The target is a DUF465 domain-containing protein from Gammaproteobacteria.

Target sequence: MFEQDEEIVESLLDNNKNFRRLYNKHCQLKSKVKEANEGSVMIDNLYLEELKKEKLYIKDRLSVIIEDYRHTHT

Starting antibody Fv, numbered sequentially along each chain: VH: EVQLVESGGGLVKPGGSLKLSCAASGFTFKKYEFSWVRQTPEKRLEWVATIMASGGTTYYPDSVKGRFTISRDNAKNSLYLQMSSLRSEDTAMYYCARFNVSGSSDRWTFYWGQGTSVTVSS VL: EIVLTQSPALMAASPGEKVTITCSVSLSDDLTFLFWYQQKSETSPKPWIYGGSNLASGVPVRFSGSGSGTSYSLTISSMEAEDAATYYCQQEYPPRRTFGGGTKLEIK

Computed backbone of the complex, before any changes:
């Protein structure tokens, strides 16, 4: 997901509490959505769409924070 | 200096429509997530819409979903709220808010405009 | 559904008194972002405390925030007349944003 920014992500995970909390939640949602899509866990379709929206929201916010960090550290 | 200036409020009858605007200046508009938050006459604060920095994704609480549409025009540094099927409970002061996030600090708060008043009354 | 319950809804304090305002959150996990705003008559809300405990710029050091999980508080160590205002807590559980009902704090 953020593989091309691994160094920035590691720095933010170490130094930004709010980023760490969002990143951990994104990983949890990514796992939940993957398990539901692969049929490992059965969940309601409306609930799955809610999880996908939440995941997308958090991903967009994480991307903004990464870009802000890059801009201020280059 | 950062400025958010709302406009477009007014008196409207139930079932009517209004389009609110928020003119932004003093920062790079396209980099930010924005929300509309309203304050009712009873002084309750209610979130009503969010649009992400990517410009594609919007979110609404159930109370306004299907009736309100948030949009943005990055070229004009402007945020909009299209309201339709208005009800008396939509009467409120409507604030445009920029969500501040930073990679350099944990200072993640809203920067609020001054508001524009909407009254829905027969 | 997320509900934030602020207590008390209305209170008054004399200059120098310690003031504590509470915010109870019906749903919390490790992603709960809690904020406090101060609002005075005829103005928009101002950021006051973010991340549950960090003071916004310009906020006097007599203010503090604490709490975790489902219970949070805003404390004024020694009330001053300028602290009379309405205080709102707000939870962000992306994409949702929920506000408490407010606590109106008056000077006696």
């Amino acid at each position: 997901m953020f593989e091309q920014d691994e160094e920035i992500v590691e720095s933010l995970l170490d130094n930004n509490k709010n980023f760490r909390r969002l990143y951990n939640k994104h990983c949890q949602l990514k796992s939940k959505v993957k398990e539901a899509n692969e049929g490992s866990v059965m969940i309601d379709n409306l609930y799955l769409e809610e999880l996908k929206k939440e995941k997308l929201y958090i991903k967009d916010r994480l991307s903004v924070i990464i870009e802000d960090y890059r801009h201020t550290h280059t | 200096e950062v400025q958010l200036v709302e406009s477009g409020g007014g008196l409207v009858k139930p079932g009517g429509s209004l389009k609110l605007s928020c003119a932004a200046s003093g920062f790079t508009f396209k980099k930010y997530e924005f929300s509309w938050v309203r304050q009712t006459p009873e002084k309750r604060l209610e979130w009503v819409a969010t649009i992400m920095a990517s410009g594609g994704t919007t979110y609404y609480p159930d109370s306004v979903k299907g009736r309100f549409t948030i949009s943005r025009d990055n070229a004009k540094n402007s945020l909009y709220l299209q309201m339709s099927s208005l009800r008396s409970e939509d009467t409120a002061m409507y604030y445009c808010a920029r969500f501040n996030v930073s990679g350099s600090s944990d200072r993640w708060t809203f920067y609020w405009g001054q508001g524009t008043s909407v009254t829905v009354s027969s | 559904e997320i509900v934030l319950t602020q207590s008390p809804a209305l209170m008054a304090a004399s200059p120098g008194e310690k003031v504590t305002i509470t915010c109870s959150v019906s749903l919390s996990d490790d992603l709960t972002f809690l904020f406090w705003y101060q609002q005075k008559s005829e103005t928009s809300p101002k950021p006051w405390i973010y991340g549950g405990s960090n003071l916004a710029s310009g906020v006097p050091v007599r203010f503090s925030g604490s709490g975790s999980g489902t219970s949070y508080s805003l404390t004024i160590s020694s009330m001053e007349a300028e602290d009379a205002a309405t205080y709102y807590c707000q939870q962000e559980y992306p994409p949702r944003r929920t506000f408490g009902g407010g606590t109106k704090l008056e000077i006696k």

All structures and outcomes here come from computational prediction, not measurement, and real binding may differ.

## Trial 1: heavy 102, light 92

Heavy Ser102Glu/light Glu92Tyr underperforms the starting design in silico. Ser102, in CDR-H3, hydrogen-bonds to the target's Asp68 and, through its backbone, to Asn16. Glu92, in CDR-L3, forms a salt bridge with target Arg61 and a hydrogen bond to Tyr57. The variant cannot be placed reliably, but an acid beside Asp68 and a lost partner for Arg61 are both plausible costs.

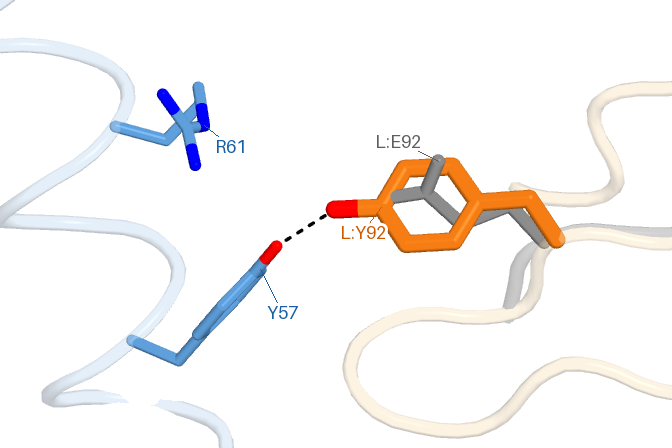
Light Glu92Tyr beside target Tyr57 and Arg61, with the old side chain gray, the new one orange and target residues blue. Each close-up shows one of several predicted models, with close polar atoms joined by dashes; the description keeps to bonds found in a majority of the models.

## Trial 2: light 33 and 95

Light Phe33Tyr/Pro95Glu is expected to reduce affinity sharply. Phe33, in CDR-L1, rests against target Asn18, Arg21 and Leu22, while Pro95, in CDR-L3, lies against Glu54 and Tyr57. No dependable complex emerges. The added hydroxyl may fit poorly, or Glu95 may repel the target's Glu54.

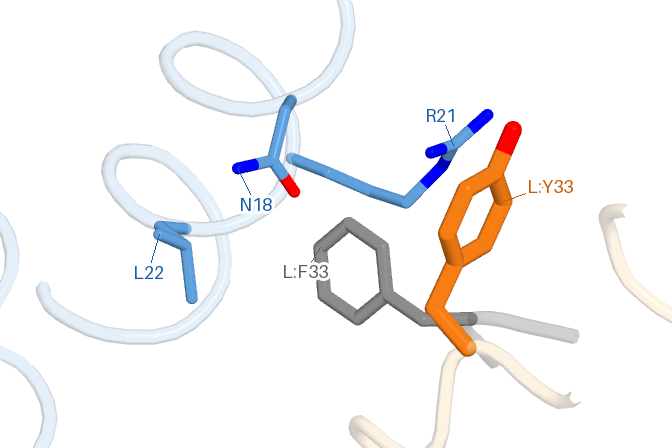
Light Phe33Tyr with target Asn18, Arg21 and Leu22.

## Trial 3: heavy 33 and 50

With heavy Glu33Met/Thr50Ala, predicted binding is much weaker. Glu33, in CDR-H1, pairs with target Arg61 and hydrogen-bonds to Tyr57, which Thr50 in CDR-H2 only grazes. The variant's position is uncertain. Methionine cannot form the salt bridge, making it the likelier cause, though the mutations are not separated.

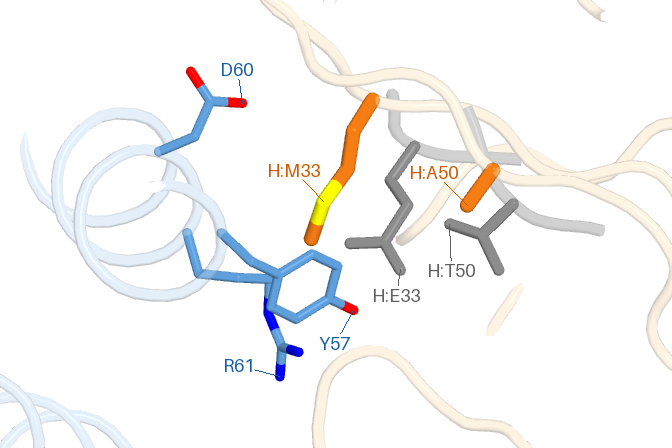
Heavy Glu33Met/Thr50Ala near target Tyr57, Asp60 and Arg61.

## Trial 4: heavy 99, light 33

Heavy Phe99Ile/light Phe33Tyr underperforms badly in silico. Phe99, in CDR-H3, lies against target Arg61, where an aromatic face can complement the flat, charged end of arginine. Isoleucine offers no such face, and the light-chain ring at Asn18, Arg21 and Leu22 changes too. Without a trustworthy structure, either could be responsible.

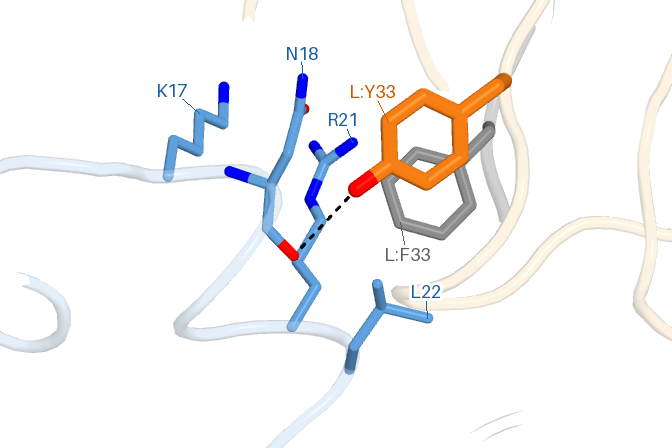
Light Phe33Tyr with target Lys17, Asn18, Arg21 and Leu22.

## Trial 5: heavy 33 and 103

Heavy Glu33Asp/Gly103Ile is expected to reduce affinity greatly. Aspartate keeps the charge that faces target Arg61 but shortens its reach. Gly103, in CDR-H3, makes a backbone hydrogen bond to target Asp68, and a branched side chain could restrict that loop's shape. The predicted arrangement is too uncertain to confirm either effect.

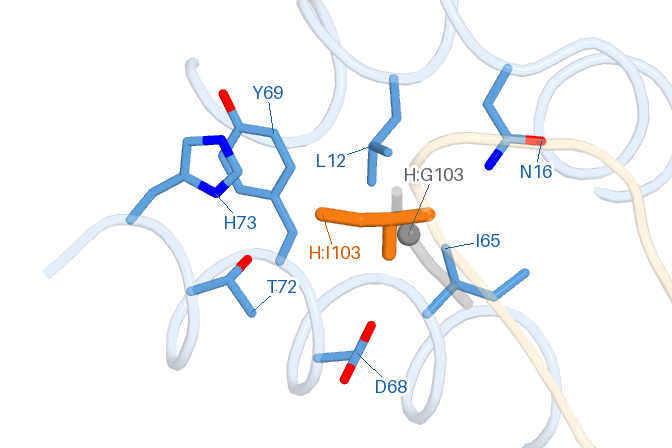
Heavy Gly103Ile among target Asn16, Ile65, Asp68, Tyr69 and Thr72.

## Trial 6: heavy 33 and 50

Predicted binding is weaker for heavy Glu33Asp/Thr50Ser. Asp33 keeps the salt bridge to target Arg61 but loses the hydrogen bond to Tyr57, and Ser50 gives up threonine's faint contact with that ring. Shortening both side chains may leave Tyr57 less well supported. Since aspartate can still reach Arg61, Gly103Ile probably contributes to the larger loss in trial 5.

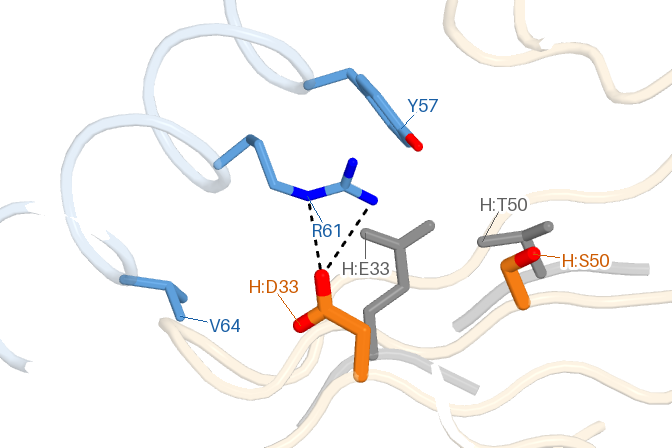
Heavy Glu33Asp/Thr50Ser with target Tyr57, Arg61 and Val64.

## Trial 7: heavy 54, light 94

Heavy Ser54Val/light Pro94Leu outperforms the starting design in silico. In CDR-H2, Val54 replaces serine's hydrogen bond to target Asp60 with close packing. In CDR-L3, Leu94 contacts Tyr57, whereas proline touched both Tyr57 and Ile58. Heavy Thr50 also settles against Tyr57, while light Glu92 loses its hydrogen bond to it. A snugger fit around this tyrosine may explain the gain, but neither mutation can be credited alone. Both are carried forward as the current lead.

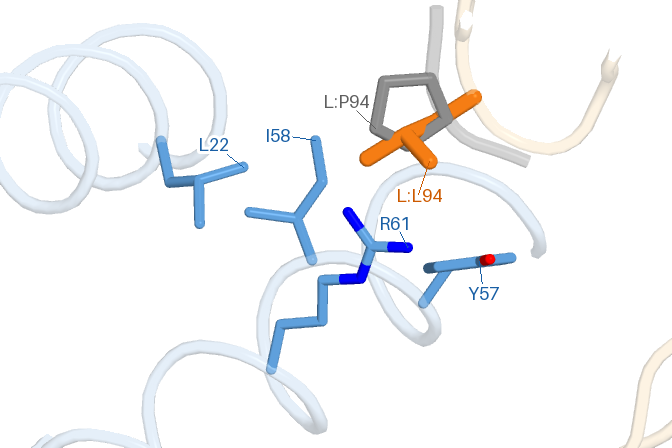
Light Pro94Leu with target Leu22, Tyr57, Ile58 and Arg61.

## Trial 8: heavy 99, light 29

Heavy Phe99Val/light Asp29Ser is expected to reduce affinity relative to the current lead. Valine hardly reaches target Arg61, which phenylalanine covered. Ser29, in CDR-L1, loses aspartate's salt bridge to target Lys25 and makes no lasting contact. Each mutation withdraws a partner from a basic residue, so both may contribute.

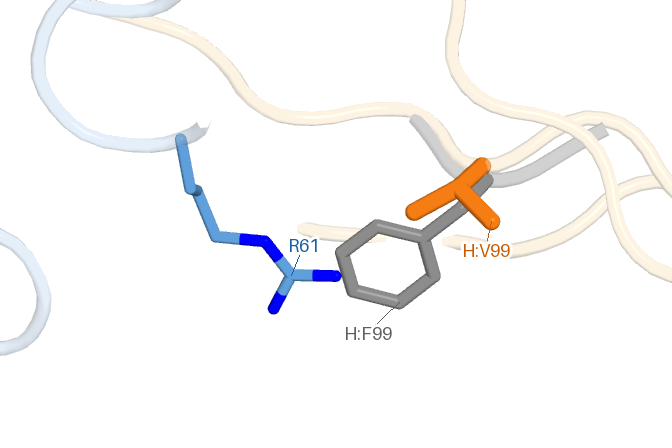
Heavy Phe99Val beside target Arg61.

## Trial 9: heavy 54, light 97

Heavy Val54Met/light Arg97Gln leaves predicted binding essentially unchanged, and the current lead stays. Methionine contacts target Ser63 and Val64 in place of Asp60, while heavy Val101 loses contact with Val64. In CDR-L3, Gln97 removes a positive charge near target Arg61 but also gives up a hydrogen bond to Tyr57. These gains and losses may cancel.

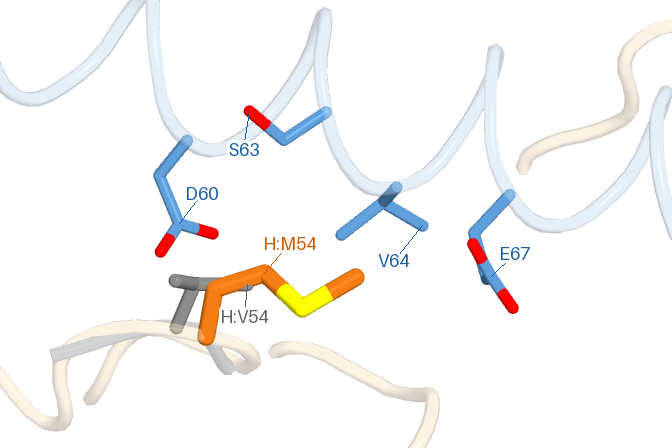
Heavy Val54Met with target Asp60, Ser63, Val64 and Glu67.

## Trial 10: heavy 99, light 33

Heavy Phe99Ala/light Phe33Tyr gives far weaker predicted binding, with no reliable placement. Alanine removes the ring against target Arg61, and tyrosine again adds a hydroxyl near Asn18, Arg21 and Leu22. Light Phe33Tyr accompanies large losses in trials 2, 4 and 10, which makes it suspect, although it is never tested alone.

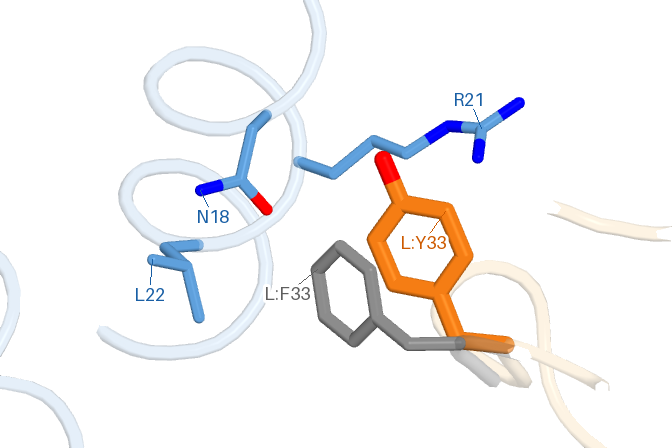
Light Phe33Tyr beside target Asn18, Arg21 and Leu22.

## Trial 11: heavy 103, light 94

In silico, heavy Gly103Leu/light Leu94Val underperforms the current lead. Leu103 lies against target Asp68 and Tyr69 but loses glycine's backbone hydrogen bond. Val94 contacts Tyr57 and Ile58, and light Glu92 regains its bond to Tyr57. Meanwhile, heavy Glu33 and Thr50 lose their packing against Tyr57, as does heavy Val101 against Val64. The new contacts apparently do not repay the looser heavy-chain fit.

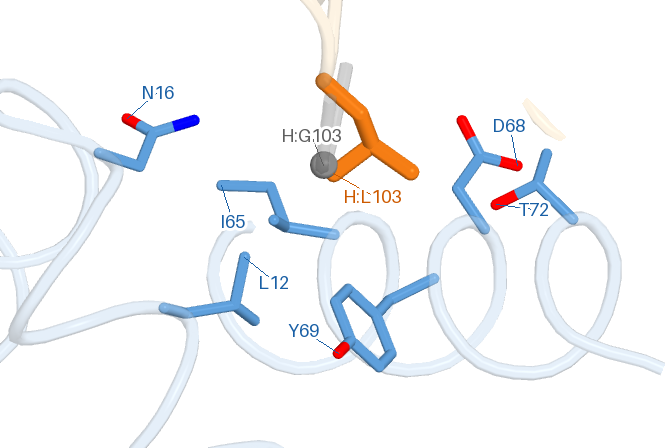
Heavy Gly103Leu among target Asn16, Ile65, Asp68, Tyr69 and Thr72.

## Trial 12: heavy 108

Heavy Trp108Asn is expected to reduce affinity severely. The CDR-H3 tryptophan spans target Asn18, Leu22 and Ile65, while asparagine makes no persistent contact. Heavy Glu33 and Thr50 also lose their packing against Tyr57. This single mutation suggests that the large ring both covers a hydrophobic patch and steadies the wider interface.

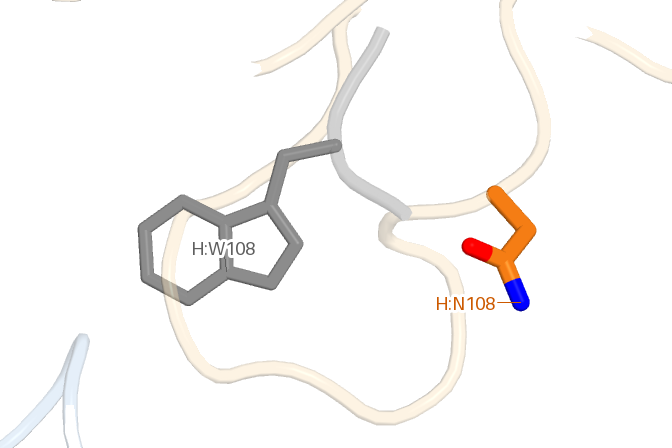
Heavy Trp108Asn, with the old binder laid onto the new pose and no target residue near enough to draw.

## Trial 13: heavy 55 and 101

Predicted binding is stronger with heavy Gly55Ser/Val101Leu. Gly55, in CDR-H2, only brushes target Asp60, whereas serine hydrogen-bonds to it through both backbone and side chain. In CDR-H3, Leu101 keeps valine's contacts with Val64 and Ile65 and extends to Arg61. A hydroxyl suits the carboxylate and a longer aliphatic group suits the nonpolar helix face, so both could help. The pair joins the current lead.

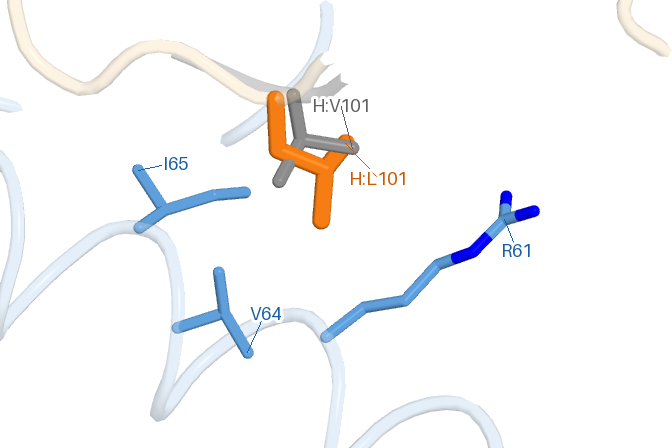
Heavy Val101Leu with target Arg61, Val64 and Ile65.

## Trial 14: heavy 52

Heavy Met52Asn performs about as well as the current lead in silico and is not kept. Methionine, in CDR-H2, touches target Tyr57 and Asp60, while asparagine touches only Asp60. This particular contact with Tyr57 seems dispensable, perhaps because other binder residues surround the ring.

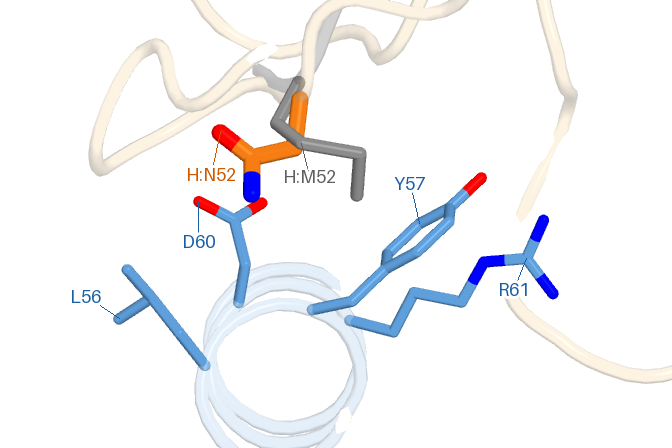
Heavy Met52Asn with target Leu56, Tyr57, Asp60 and Arg61.

## Trial 15: heavy 103 and 108

Heavy Gly103Gln/Trp108Asn weakens predicted binding. Asn108 only skims target Asn18, abandoning tryptophan's contacts with Phe19, Leu22 and Ile65. Gln103 trades the backbone bond to Asp68 for contact with Asn16 and backbone bonds to Lys17 and Asn18.

The surroundings shift as well. Heavy Ser102 and Ser105 lose their backbone bonds to Asn16, and heavy Val54 moves from Asp60 to Ser63. Heavy Lys31 pairs with Asp68, while heavy Lys65 approaches the like-charged Lys53. The new polar contacts appear unable to replace the tryptophan.

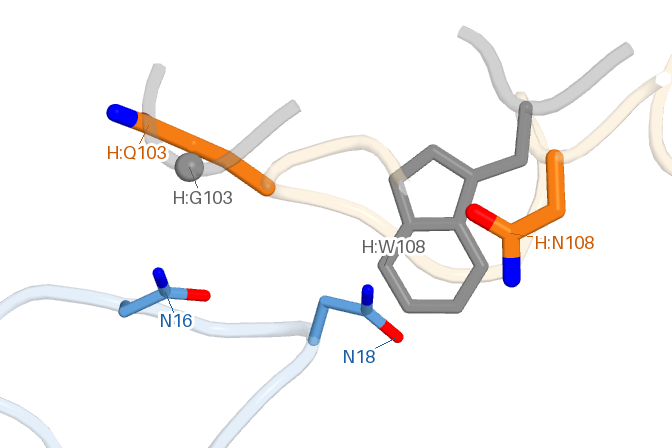
Heavy Gly103Gln/Trp108Asn with target Asn16 and Asn18, the old binder laid onto the new pose.

## Trial 16: heavy 33

Heavy Glu33Trp falls far below the current lead in silico. Glutamate pairs with target Arg61 and both touches and hydrogen-bonds to Tyr57. The variant yields no credible complex, so crowding and loss of charge cannot be told apart. Together with the methionine and aspartate variants, it suggests that this site needs both glutamate's charge and its size.

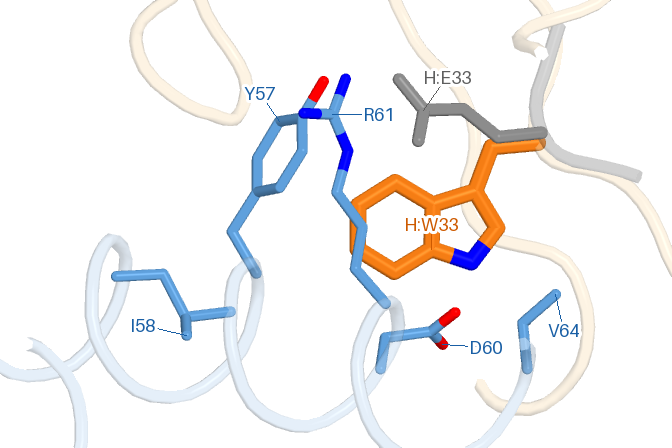
Heavy Glu33Trp laid onto the earlier design's pose, near target Tyr57, Ile58, Asp60, Arg61 and Val64.

## Trial 17: light 95

Light Pro95Tyr is expected to enhance affinity and enters the current lead. Proline touches only target Tyr57, whereas tyrosine lies along Glu50, Lys53, Glu54 and Tyr57 and hydrogen-bonds to Glu50. Light Leu94 gains contact with Glu54, and light Glu92 recovers its bond to Tyr57.

The broader coverage apparently outweighs some costs: heavy Glu33 and Thr50 withdraw from Tyr57, and heavy Lys65 nears target Lys53. A neutral ring with a hydrogen-bond donor plausibly suits this acidic stretch better than the glutamate of trial 2.

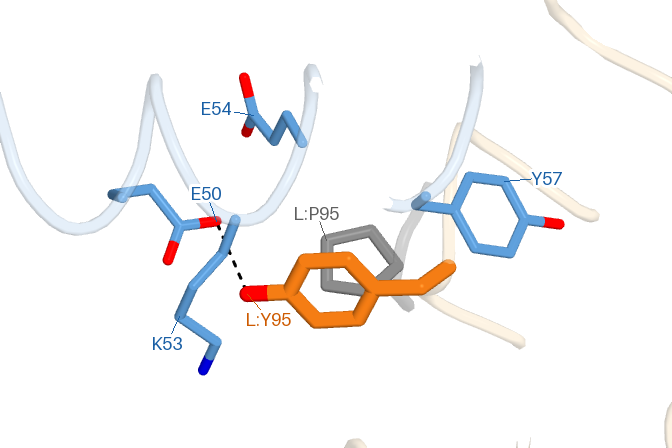
Light Pro95Tyr with target Glu50, Lys53, Glu54 and Tyr57.

## Trial 18: heavy 55

Reverting with heavy Ser55Gly makes predicted binding weaker, so serine stays. The backbone and side-chain hydrogen bonds to target Asp60 disappear, and glycine holds no stable contact. This isolates a benefit from Ser55, while leaving the contribution of heavy Leu101 unresolved.

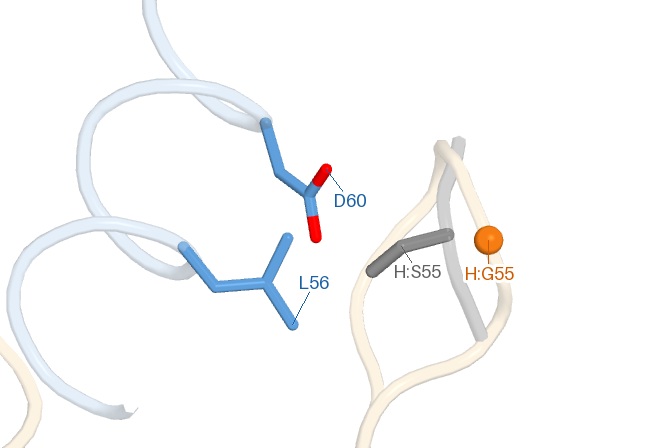
Heavy Ser55Gly near target Leu56 and Asp60.

## The final design

The best design is the lead from trial 17, carrying heavy Ser54Val/Gly55Ser/Val101Leu and light Pro94Leu/Pro95Tyr. It far outperforms the starting design in silico, and its interface is predicted with confidence.

Final sequence: VH: EVQLVESGGGLVKPGGSLKLSCAASGFTFKKYEFSWVRQTPEKRLEWVATIMAVSGTTYYPDSVKGRFTISRDNAKNSLYLQMSSLRSEDTAMYYCARFNLSGSSDRWTFYWGQGTSVTVSS VL: EIVLTQSPALMAASPGEKVTITCSVSLSDDLTFLFWYQQKSETSPKPWIYGGSNLASGVPVRFSGSGSGTSYSLTISSMEAEDAATYYCQQEYLYRRTFGGGTKLEIK

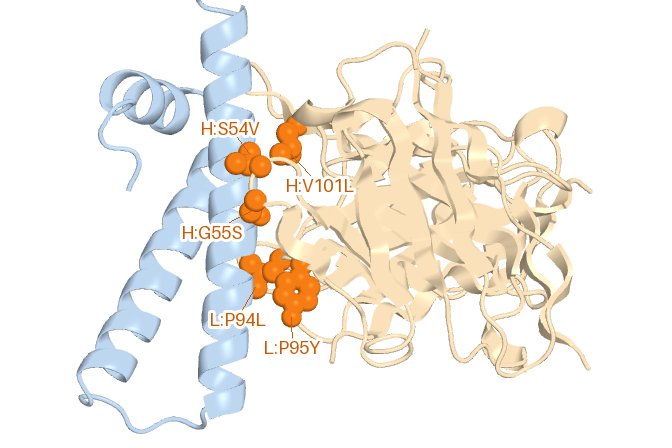
The final complex, with the target pale blue, the binder pale orange and side chains that differ from the start as orange spheres.

## What the target wants

The predictions favor close complementarity around the target's Tyr57 and Arg61. Arg61 takes acidic partners at heavy 33 and light 92, preferably glutamate, with heavy Phe99 and Leu101 alongside. Tyr57 is surrounded by heavy Tyr59 and light Leu94 and Tyr95, and tolerates the loss of some individual contacts.

Along the same face, the predictions favor a small hydrogen-bond donor at heavy 55 for Asp60, and tyrosine at light 95 reaching to Glu50. The patch formed by Asn18, Leu22 and Ile65 calls for the large aromatic heavy Trp108, with light Phe33 nearby against Asn18 and Arg21. These preferences at heavy 55, heavy 108 and light 95 rest on single mutations, as does keeping heavy Glu33. Heavy 52 accepts a polar replacement, and heavy 54 and light 97 tolerate a joint change.

The clearest things to avoid are a bulky neutral residue at heavy 33 and a small polar one at heavy 108. On evidence from paired mutations only, the predictions also disfavor shrinking heavy Phe99, adding a hydroxyl to light Phe33, putting a large side chain at heavy Gly103, and placing acids near the target's Glu54 or Asp68.